Target, a DUF3237 family protein: MPILGGEVHGNDWTARVLRGGADFQMIVNQSLAELDARYVLETDAGDMIFVQNRAVRTAPPEVMARLIRGEKVDPQLVYFRCTPQFETASKTLSWISEKLFIGTGARHPDKVVMRFFEVM

Starting nanobody, numbered sequentially along the chain: EVQLVESGGGLVQPGGSLRLSCAASGRGFSTYYMGWFRQAPGQEREFVALINPSGGSTDYSDSAKGRFTISRDNAKNTVYLQMNSLKPEDTGVYFCAAIDLGFFIQFYWGQGTQVTVSS

In silico complex, binder last:
Amino acid sequence: MPILGGEVHGNDWTARVLRGGADFQMIVNQSLAELDARYVLETDAGDMIFVQNRAVRTAPPEVMARLIRGEKVDPQLVYFRCTPQFETASKTLSWISEKLFIGTGARHPDKVVMRFFEVM
Amino acid sequence: EVQLVESGGGLVQPGGSLRLSCAASGRGFSTYYMGWFRQAPGQEREFVALINPSGGSTDYSDSAKGRFTISRDNAKNTVYLQMNSLKPEDTGVYFCAAIDLGFFIQFYWGQGTQVTVSS
């Protein structure tokens, strides 16, 4: 399933999500999905960052039905947690491949907003 | 990438019927939820009907229940909307959607087909 694009903002850098990544899903049941996304970021400096991000999404079946119908859903009704992994040849961002991250995701009508946090 | 092309729209009198078709190209048709949505001028796009990947489960908006039937043919990569007892308030552009419940929950839209219900 191809990824259509997006924007990324770090502390001192920005990037765009390159088109053509892949988005994989295993639906375990009506309320649980195991997810794996693989895509590439390009920073404004032209550096490439390869991302593999695995996640769990859990929500009551009636909440998932509303999302599928395209309804606005309070993001707090959906549990979404992920463990992104990064690989880059960037000299300034090489530290991101050397750390563990956890993240959250929130589905909005037009986009998904992801936040990644370094595990200290 | 999935591409969707709707057809079957047109002008019909109140009480009439239309059958919309949506031909899908690309991979994975049988894995998507498929839906029909509609949009009148100046209004937000609204849900009409939804069908699960196997075709065994359907859902309808209150305005569509009892009058519209969604179906799919996975061998032909096609989804249909049979619309009966059409009313002027059904007028709008009807969009086919493929819904990917993957990591990003993506909606893929067709270009739409116009349905006009007028005497």
């Amino acid at each position: 399933m191809p990824i259509l694009g997006g924007e990324v903002h770090g502390n001192d850098w920005t990037a765009r999500v390159l088109r053509g990544g892949a988005d994989f899903q295993m639906i375990v049941n009506q309320s649980l999905a195991e997810l794996d996304a693989r895509y590439v970021l390009e920073t404004d400096a032209g550096d490439m960052i390869f991302v593999q991000n695995r996640a769990v999404r859990t929500a009551p079946p009636e909440v998932m039905a509303r999302l599928i119908r395209g309804e606005k859903v309070d993001p707090q009704l959906v549990y979404f947690r992920c463990t992104p992994q990064f690989e880059t040849a960037s000299k300034t961002l090489s530290w991101i491949s050397e750390k563990l991250f956890i993240g959250t995701g929130a589905r909005h009508p037009d986009k998904v907003v992801m936040r990644f946090f370094e595990v200290m | 990438e999935v591409q969707l092309v709707e057809s079957g729209g047109g002008l019909v009198q109140p009480g009439g019927s239309l059958r919309l078709s949506c031909a899908a190209s690309g991979r994975g048709f049988s894995t998507y939820y498929m839906g029909w949505f509609r949009q009148a001028p100046g209004q937000e796009r609204e849900f009409v009907a939804l069908i699960n990947p196997s075709g065994g489960s359907t859902d309808y908006s209150d305005s569509a229940k009892g009058r519209f039937t969604i179906s799919r043919d996975n061998a032909k990569n096609t989804v249909y909307l049979q619309m009966n007892s059409l009313k002027p308030e059904d007028t709008g552009v009807y969009f086919c959607a493929a819904i990917d419940l993957g990591f990003f929950i993506q909606f893929y839209w067709g270009q739409g087909t116009q349905v006009t219900v007028s005497s």

All structures and changes in binding described here were computed, not measured.

The first design changed binder Gly102 to Lys and Phe103 to Met, both in CDR3. The glycine backbone had hydrogen-bonded to target Gln25 and Arg57. Phe103 had bonded through its backbone to target Asp23, with its ring among Leu35, Ala37, Asn53, Ala55, Phe80 and Met114. Predicted affinity decreased, and the starting nanobody remained the running best. No reliable binding geometry emerged, possibly because a long lysine could not fit where glycine had approached the target so closely.

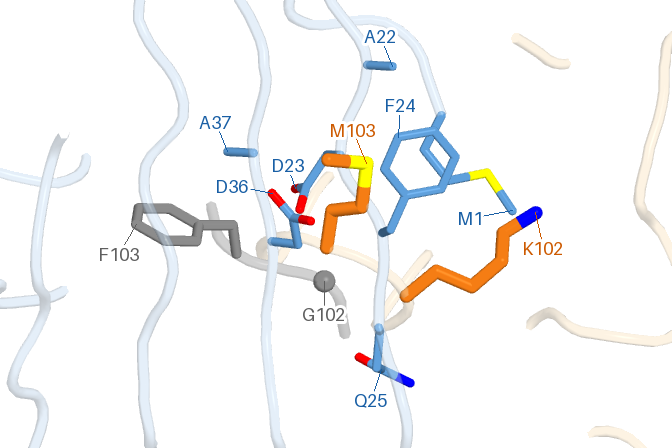
Gly102 to Lys and Phe103 to Met laid onto the earlier pose, with old side chains gray, new ones orange and target residues, including Asp23, Gln25 and Ala37, blue. Only one of the repeated predictions is pictured each time, with dashes for its possible hydrogen bonds; the description keeps to bonds found in a majority of the models.

The second design mutated binder Gln106 to Phe and Tyr108 to Ile. Both original residues had rested against target Leu4 and hydrogen-bonded to the backbone of Pro2, and the glutamine had also bonded to the Leu4 backbone. The pair lowered predicted affinity. The new contacts were uncertain, but neither replacement side chain could form hydrogen bonds, which may have loosened the hold on the target's N-terminus.

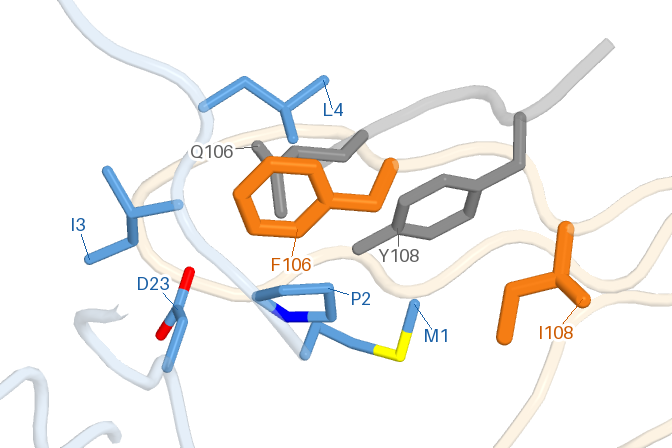
Gln106 to Phe and Tyr108 to Ile beside target Met1, Pro2, Ile3 and Leu4.

Binder Ile99 to Trp and Leu101 to Trp came next. Ile99 had only grazed target Ile68, while Leu101 had leaned on it and made a backbone hydrogen bond to target Arg57. Predicted affinity fell, and the complex could not be modelled with confidence. Two bulky indole rings may have crowded the loop against the target's helix.

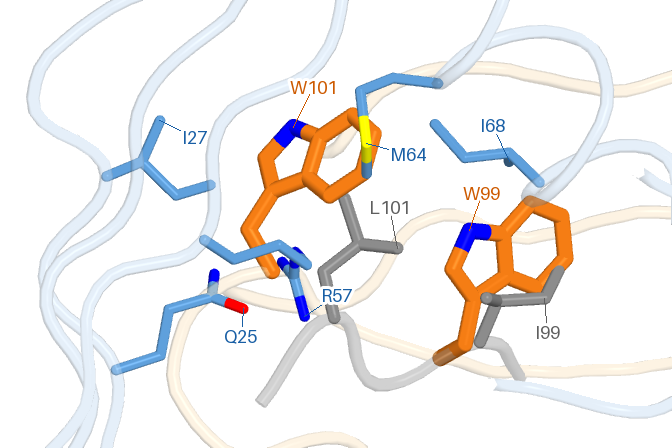
Ile99 to Trp and Leu101 to Trp overlaid on the earlier pose near target Arg57, Met64 and Ile68.

The fourth design changed binder Gly102 to Leu and Phe103 to Arg, replacing the glycine beside target Gln25 and Arg57 and the ring in the pocket around target Leu35 and Phe80. The result was a decrease in predicted affinity, with no dependable pose. Burying a charge in a largely nonpolar pocket was probably costly, as added bulk at 102 may also have been.

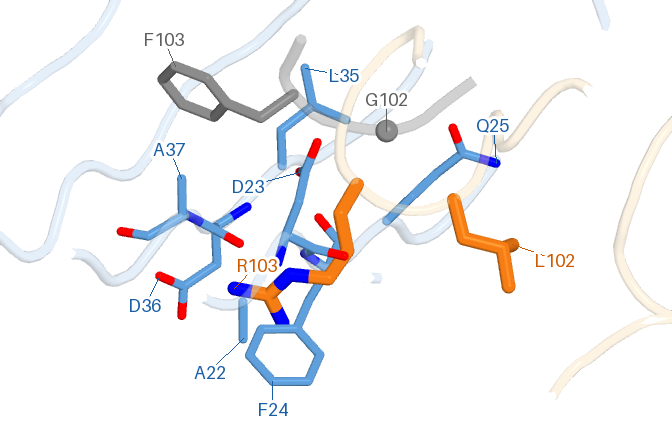
Gly102 to Leu and Phe103 to Arg laid onto the earlier pose near target Asp23, Gln25 and Leu35.

The fifth design combined binder Tyr33 to Phe in CDR1 with Leu101 to Ala and Gly102 to Pro. Tyr33 and Leu101 had both touched target Ile68, and the backbone at 101 and 102 had bonded to target Arg57. Predicted affinity declined, and the binder's placement was unresolved. Alanine offered less nonpolar surface and proline restricted the backbone, so either could have contributed.

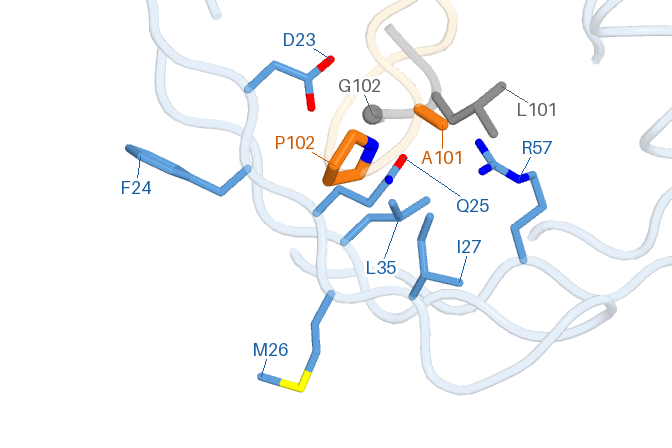
Leu101 to Ala and Gly102 to Pro superimposed on the earlier pose near target Gln25, Ile27 and Arg57.

The sixth design made binder mutations Leu50 to Phe in CDR2, Leu101 to Ser and Ile105 to Leu. The two original leucines had contacted target Ile68, and Ile105 had lain against target Arg57 and Arg107. This combination decreased predicted affinity and gave no trustworthy structure. A small polar serine may have been a poor partner for target Ile68.

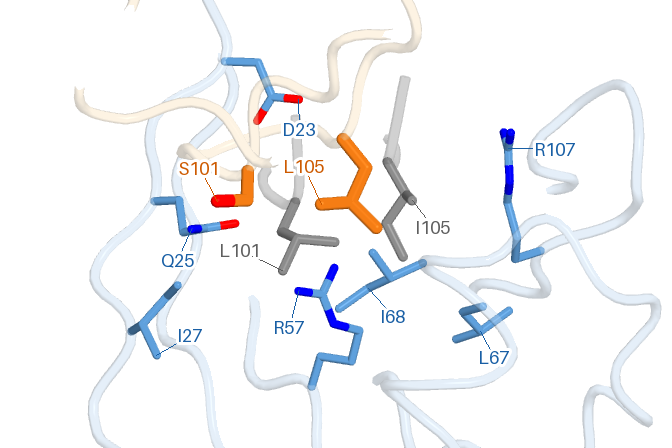
Leu101 to Ser and Ile105 to Leu placed on the earlier pose near target Arg57, Ile68 and Arg107.

Binder Tyr33 to Lys was then paired with Gln106 to Asn. The tyrosine had sat against target Ile68, and the glutamine had bonded to the backbone of target Pro2 and Leu4. Predicted affinity went down, leaving the starting nanobody as the running best. Without a clear pose, the likely explanations were a charge beside a nonpolar residue or an amide too short to reach its partners.

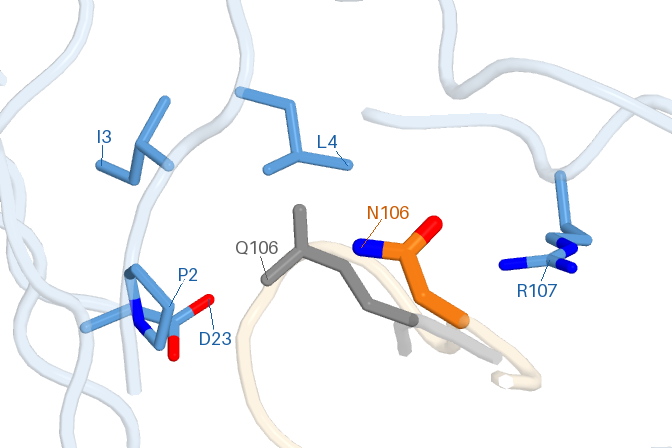
Gln106 to Asn beside target Pro2, Ile3 and Leu4.

The eighth design changed binder Tyr32 to Gln, Tyr33 to Phe and Phe103 to Met. The tyrosines had touched target Met1 and Ile68, respectively, and Phe103 had occupied the pocket. Predicted affinity increased, and all three mutations were carried forward in the new running best.

Met103 kept the pocket contacts and the backbone bond to target Asp23, and also reached target Arg54. Gln32 and Phe33 only brushed their partners, while binder Phe104 lost contact with target Ala37 and Val112. Flexible methionine may have fitted the pocket better, although no mutation was tested alone. Met103 and Phe33 had each appeared in a less favorable design that also replaced Gly102, which added to the suspicion that the glycine mattered.

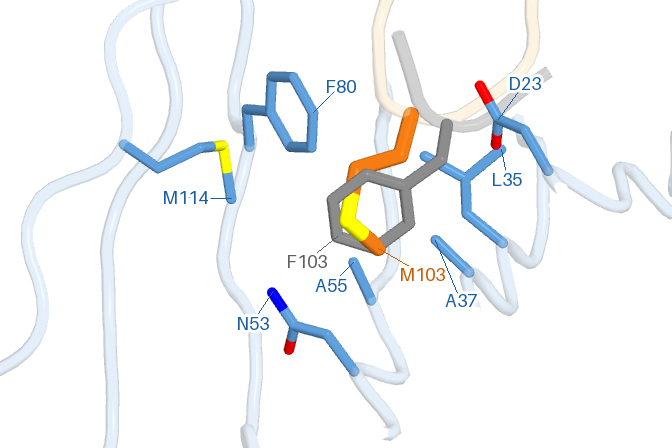
Phe103 to Met among target Leu35, Ala37, Asn53, Ala55, Phe80 and Met114.

The ninth design reverted binder Phe33 to Tyr and changed Met103 to Leu and Gln106 to Ser. Phe33 had skimmed target Ile68, Met103 had filled the pocket, and Gln106 had held target Pro2 through Leu4. Predicted affinity decreased sharply, and no credible pose was found. Branched leucine may have fitted the pocket poorly, and serine was probably too short to reproduce the glutamine's bonds.

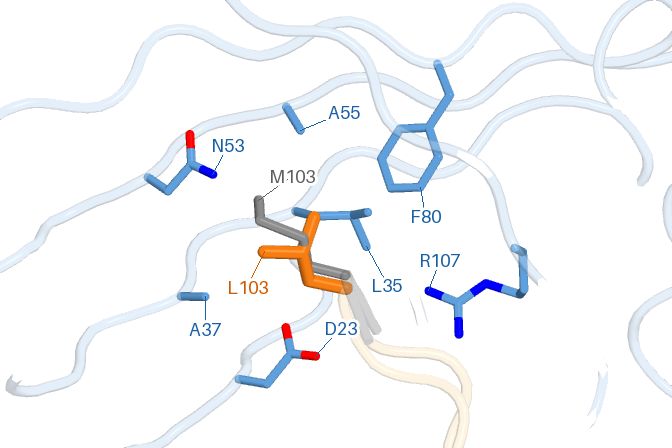
Met103 to Leu among target Leu35, Ala37, Asn53, Ala55 and Phe80.

The tenth design introduced binder Asp59 to His, Gly102 to Met and Phe107 to Leu. Asp59 had formed a salt bridge with target Arg69, Gly102 had bonded to target Arg57, and Phe107 had covered target Gly70. A large drop in predicted affinity followed. The interface was poorly defined, but losing the negative charge and crowding position 102 were both plausible causes.

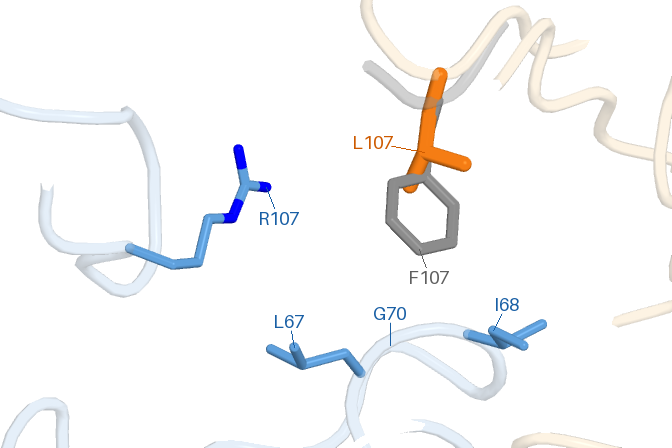
Phe107 to Leu overlaid on the earlier pose near target Leu67, Ile68 and Gly70.

Binder Phe33 to Leu and Phe107 to Leu were tried together next, replacing rings that had lightly touched target Ile68 and rested on target Gly70. Predicted affinity fell steeply, with no reliable complex. The smaller leucines may have left gaps near the helix, though the sparse original contacts did not explain so large a loss.

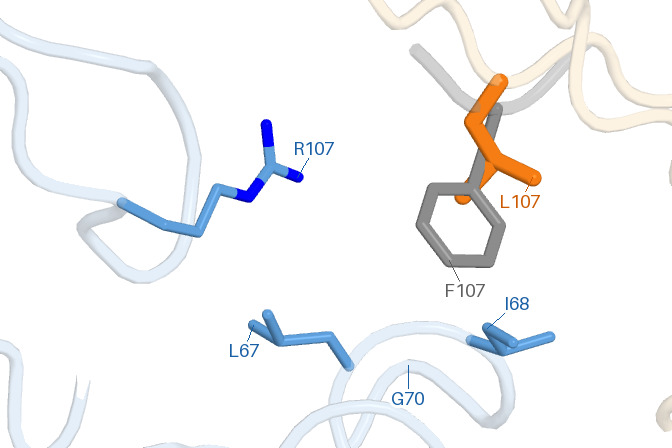
Phe107 to Leu laid onto the earlier pose beside target Leu67, Ile68, Gly70 and Arg107.

The twelfth design mutated binder Asp100 to Tyr, Phe104 to Tyr and Tyr108 to Asn. Asp100 had touched target Met1, Phe104 had nestled against target Ile3, Asp23 and Tyr39, and Tyr108 had engaged target Pro2 and Leu4. These mutations greatly decreased predicted affinity and left the pose in doubt. An extra hydroxyl at 104 may have lacked room, while asparagine offered target Leu4 less surface.

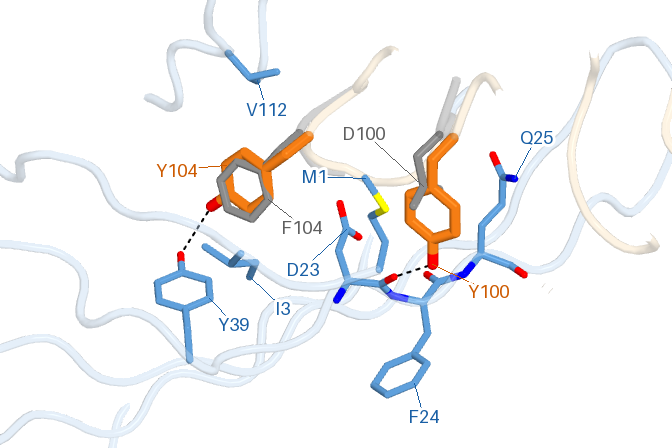
Asp100 to Tyr and Phe104 to Tyr near target Met1, Ile3, Asp23 and Tyr39.

The thirteenth design changed binder Asp100 to Thr, Phe104 to Asn and Ile105 to Thr. The first two residues had contacted the target around Met1, Ile3 and Tyr39, and Ile105 had met target Arg57, Arg107 and Val112. Predicted affinity dropped substantially. No new contacts could be trusted, but exchanging the ring at 104 for a small amide probably removed useful packing.

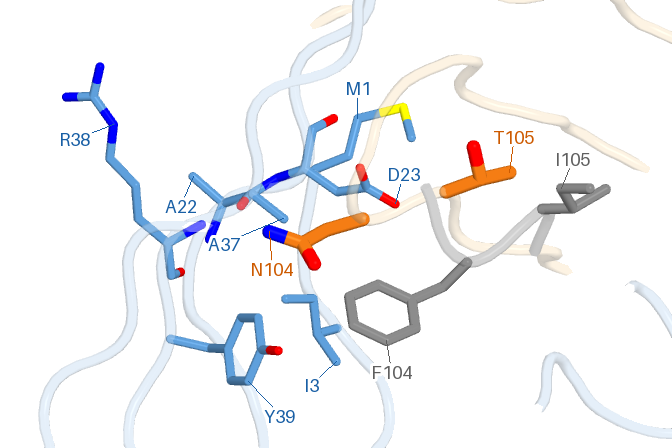
Phe104 to Asn and Ile105 to Thr superimposed on the earlier pose near target Ile3, Asp23 and Tyr39.

The next design made binder mutations Phe33 to Leu, Asp100 to Leu and Phe104 to Leu, at positions that had faced target Ile68, Met1 and the Ile3–Tyr39 patch, respectively. There was a large decrease in predicted affinity, and the binding mode was unclear. Nonpolar character alone may not have replaced the shape of the aromatic rings.

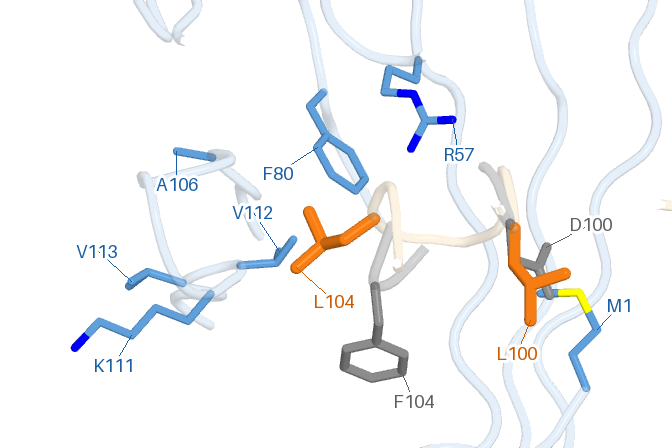
Asp100 to Leu and Phe104 to Leu placed on the earlier pose near target Met1, Arg57, Phe80 and Val112.

The fifteenth design combined binder Asp59 to Glu, Gly102 to Val and Phe104 to Leu. Asp59 had paired with target Arg69, Gly102 with target Arg57, and Phe104 with target Ile3, Asp23 and Tyr39. Predicted affinity decreased markedly, so the eighth design remained the running best. No convincing pose emerged. Since glutamate preserved the charge, the branched side chain at 102 and the missing ring at 104 were the likelier causes.

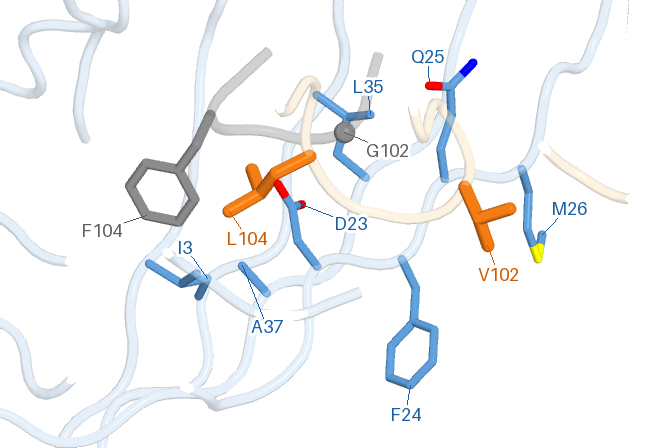
Gly102 to Val and Phe104 to Leu overlaid on the earlier pose near target Ile3, Asp23 and Gln25.

The sixteenth design changed binder Leu50 to Gly, Asp100 to Ser and Phe107 to Arg. The old residues had touched target Ile68, Met1 and Gly70, respectively. Predicted affinity increased greatly, and this design became the running best.

Binder Arg107 hydrogen-bonded to the backbone of target Leu67, Ile68 and Pro109. Ser100 still touched target Met1, and Gly50 made no lasting contact. Binder Leu101 gained packing against target Met64 and Leu67, and the Gly102 backbone bond moved from target Arg57 to target Arg107. Binder Phe104 and Ile105 stopped packing against target Asp23 and Arg57, respectively. Arginine's long reach and multiple hydrogen-bond donors probably let it bridge the target's helix and loop. Removing Asp100, which had been near target Asp23 in the starting complex, may also have eased charge repulsion, but the contributions were not separated.

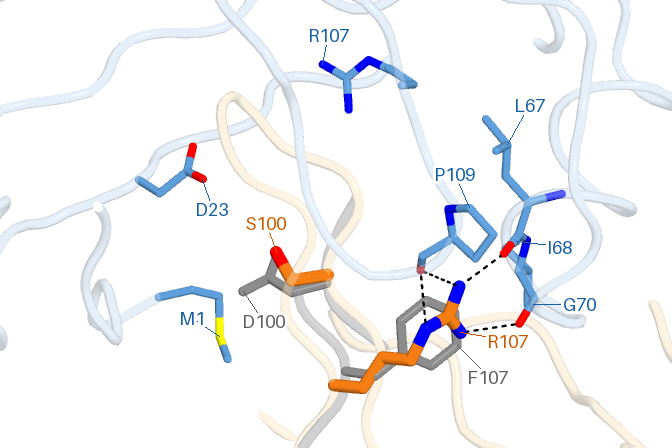
Asp100 to Ser and Phe107 to Arg near target Met1, Asp23, Leu67, Ile68 and Pro109.

Binder Gln32 to Leu, Phe104 to Tyr and Gln106 to Met followed. Gln32 had touched target Met1, Phe104 had lain among target Ile3, Tyr39 and Met114, and Gln106 had bonded to target Pro2 and Leu4. Predicted affinity fell far below that of the running best, with no dependable structure. Methionine could not replace the amide's backbone bonds, and the tyrosine hydroxyl may have been unwelcome in a mostly nonpolar site.

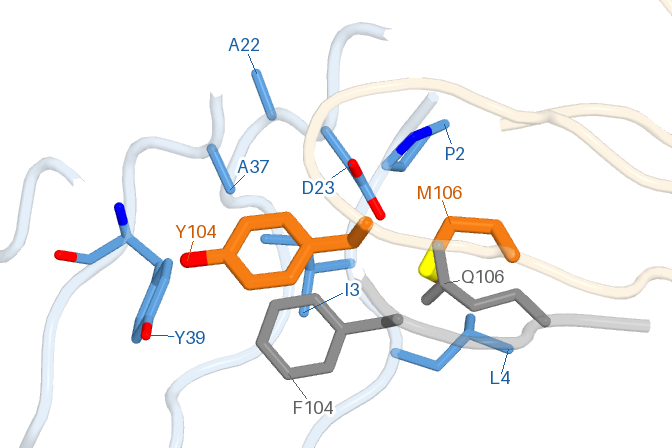
Phe104 to Tyr and Gln106 to Met laid onto the earlier pose near target Pro2, Ile3, Leu4 and Tyr39.

The eighteenth design mutated binder Ile105 to Leu, Arg107 to Lys and Tyr108 to His. Ile105 had contacted target Arg107, Asp110, Lys111 and Val112. The binder's arginine had bridged helix and loop, and Tyr108 had touched target Met1 and Leu4 while bonding to Pro2. Predicted affinity decreased.

Leu105 retained only target Asp110 and Lys111, and Lys107 bonded only to target Pro109. His108 kept the packing without the hydrogen bond, and binder Phe104 gained target Val17. Losing the bridge to the helix and some packing at 105 plausibly accounted for the decline.

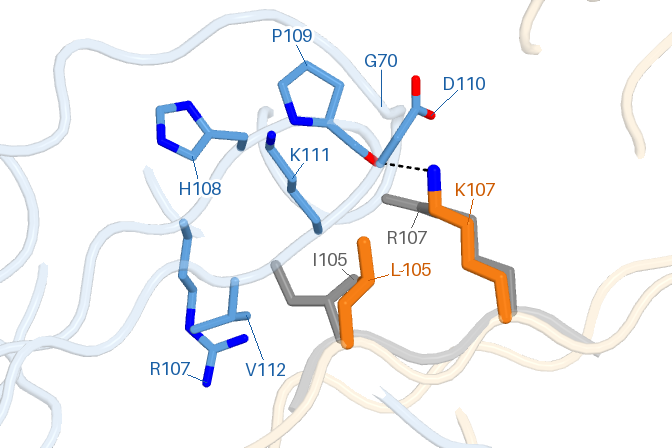
Ile105 to Leu and Arg107 to Lys beside target Gly70, Pro109, Asp110 and Lys111.

The nineteenth design changed binder Ile105 to Thr and Tyr108 to Phe. The isoleucine had lain along the target's Arg107–Val112 segment, and the tyrosine had engaged target Met1, Pro2 and Leu4. Predicted affinity rose, and both mutations joined the running best.

Thr105 hydrogen-bonded to target Arg107 and the backbone of His108 and Lys111, while resting against Pro109, Asp110 and Lys111. Phe108 kept its packing but lost the bond to target Pro2, suggesting that this bond was dispensable. Binder Val2, Ile99 and Phe104 gained contacts with target Met1, Ile68 and Val17, respectively. Threonine's hydroxyl probably suited the polar loop, though its effect was not isolated. In the thirteenth design, the accompanying mutations or the different background may have masked any benefit.

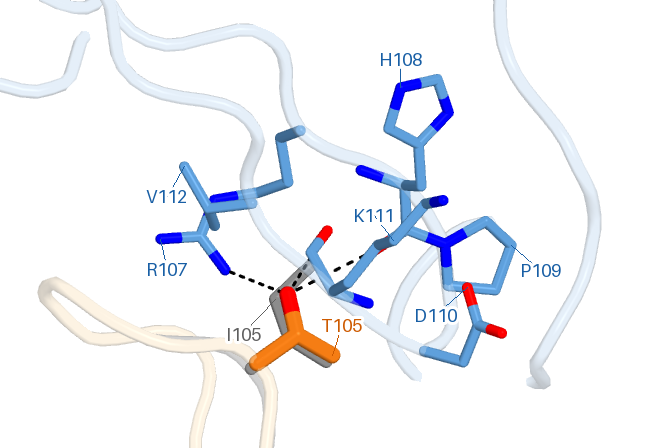
Ile105 to Thr beside target Arg107, His108, Pro109, Asp110 and Lys111.

The nineteenth design was the best overall, with far higher predicted affinity than the start and a confidently modelled interface. It carried Tyr32 to Gln, Tyr33 to Phe, Leu50 to Gly, Asp100 to Ser, Phe103 to Met, Ile105 to Thr, Phe107 to Arg and Tyr108 to Phe.

Final nanobody: EVQLVESGGGLVQPGGSLRLSCAASGRGFSTQFMGWFRQAPGQEREFVAGINPSGGSTDYSDSAKGRFTISRDNAKNTVYLQMNSLKPEDTGVYFCAAISLGMFTQRFWGQGTQVTVSS

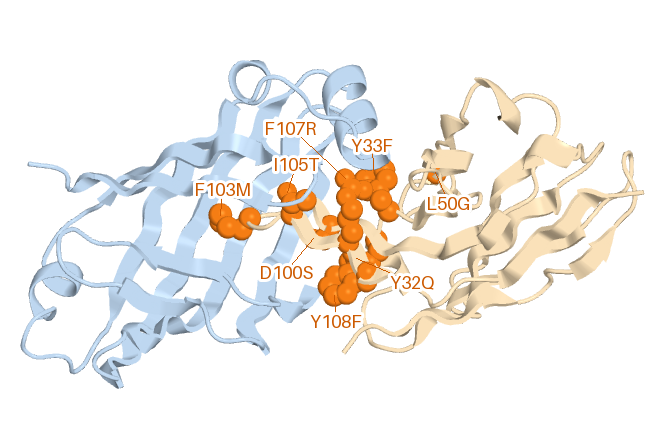
The whole final complex, with the target pale blue, the binder pale orange and side chains that differ from the start as orange spheres.

The predictions favored an interface carried mainly by CDR3. Its nonpolar anchors were binder Met103 in the pocket around target Leu35 and Phe80, Phe104 against target Ile3 and Tyr39, Leu101 on the helix, and an aromatic ring at 108 over target Met1 and Leu4. Around them, the favored side chains hydrogen-bonded to the target's backbone: binder Thr105 along the loop, Gln106 at the N-terminus and Arg107 between helix and loop. Outside CDR3, binder Asp59 paired with target Arg69, which also lay against framework Phe37 and Phe47.

Because mutations always came in groups, the cautions were inferences. Predicted affinity decreased in every design that gave binder Gly102 a side chain, replaced Leu101, Phe104 or Gln106, put a charge at 103, or shortened Arg107 to Lys. The predictions favored keeping that closely fitted core and adding hydrogen bonds at its edge.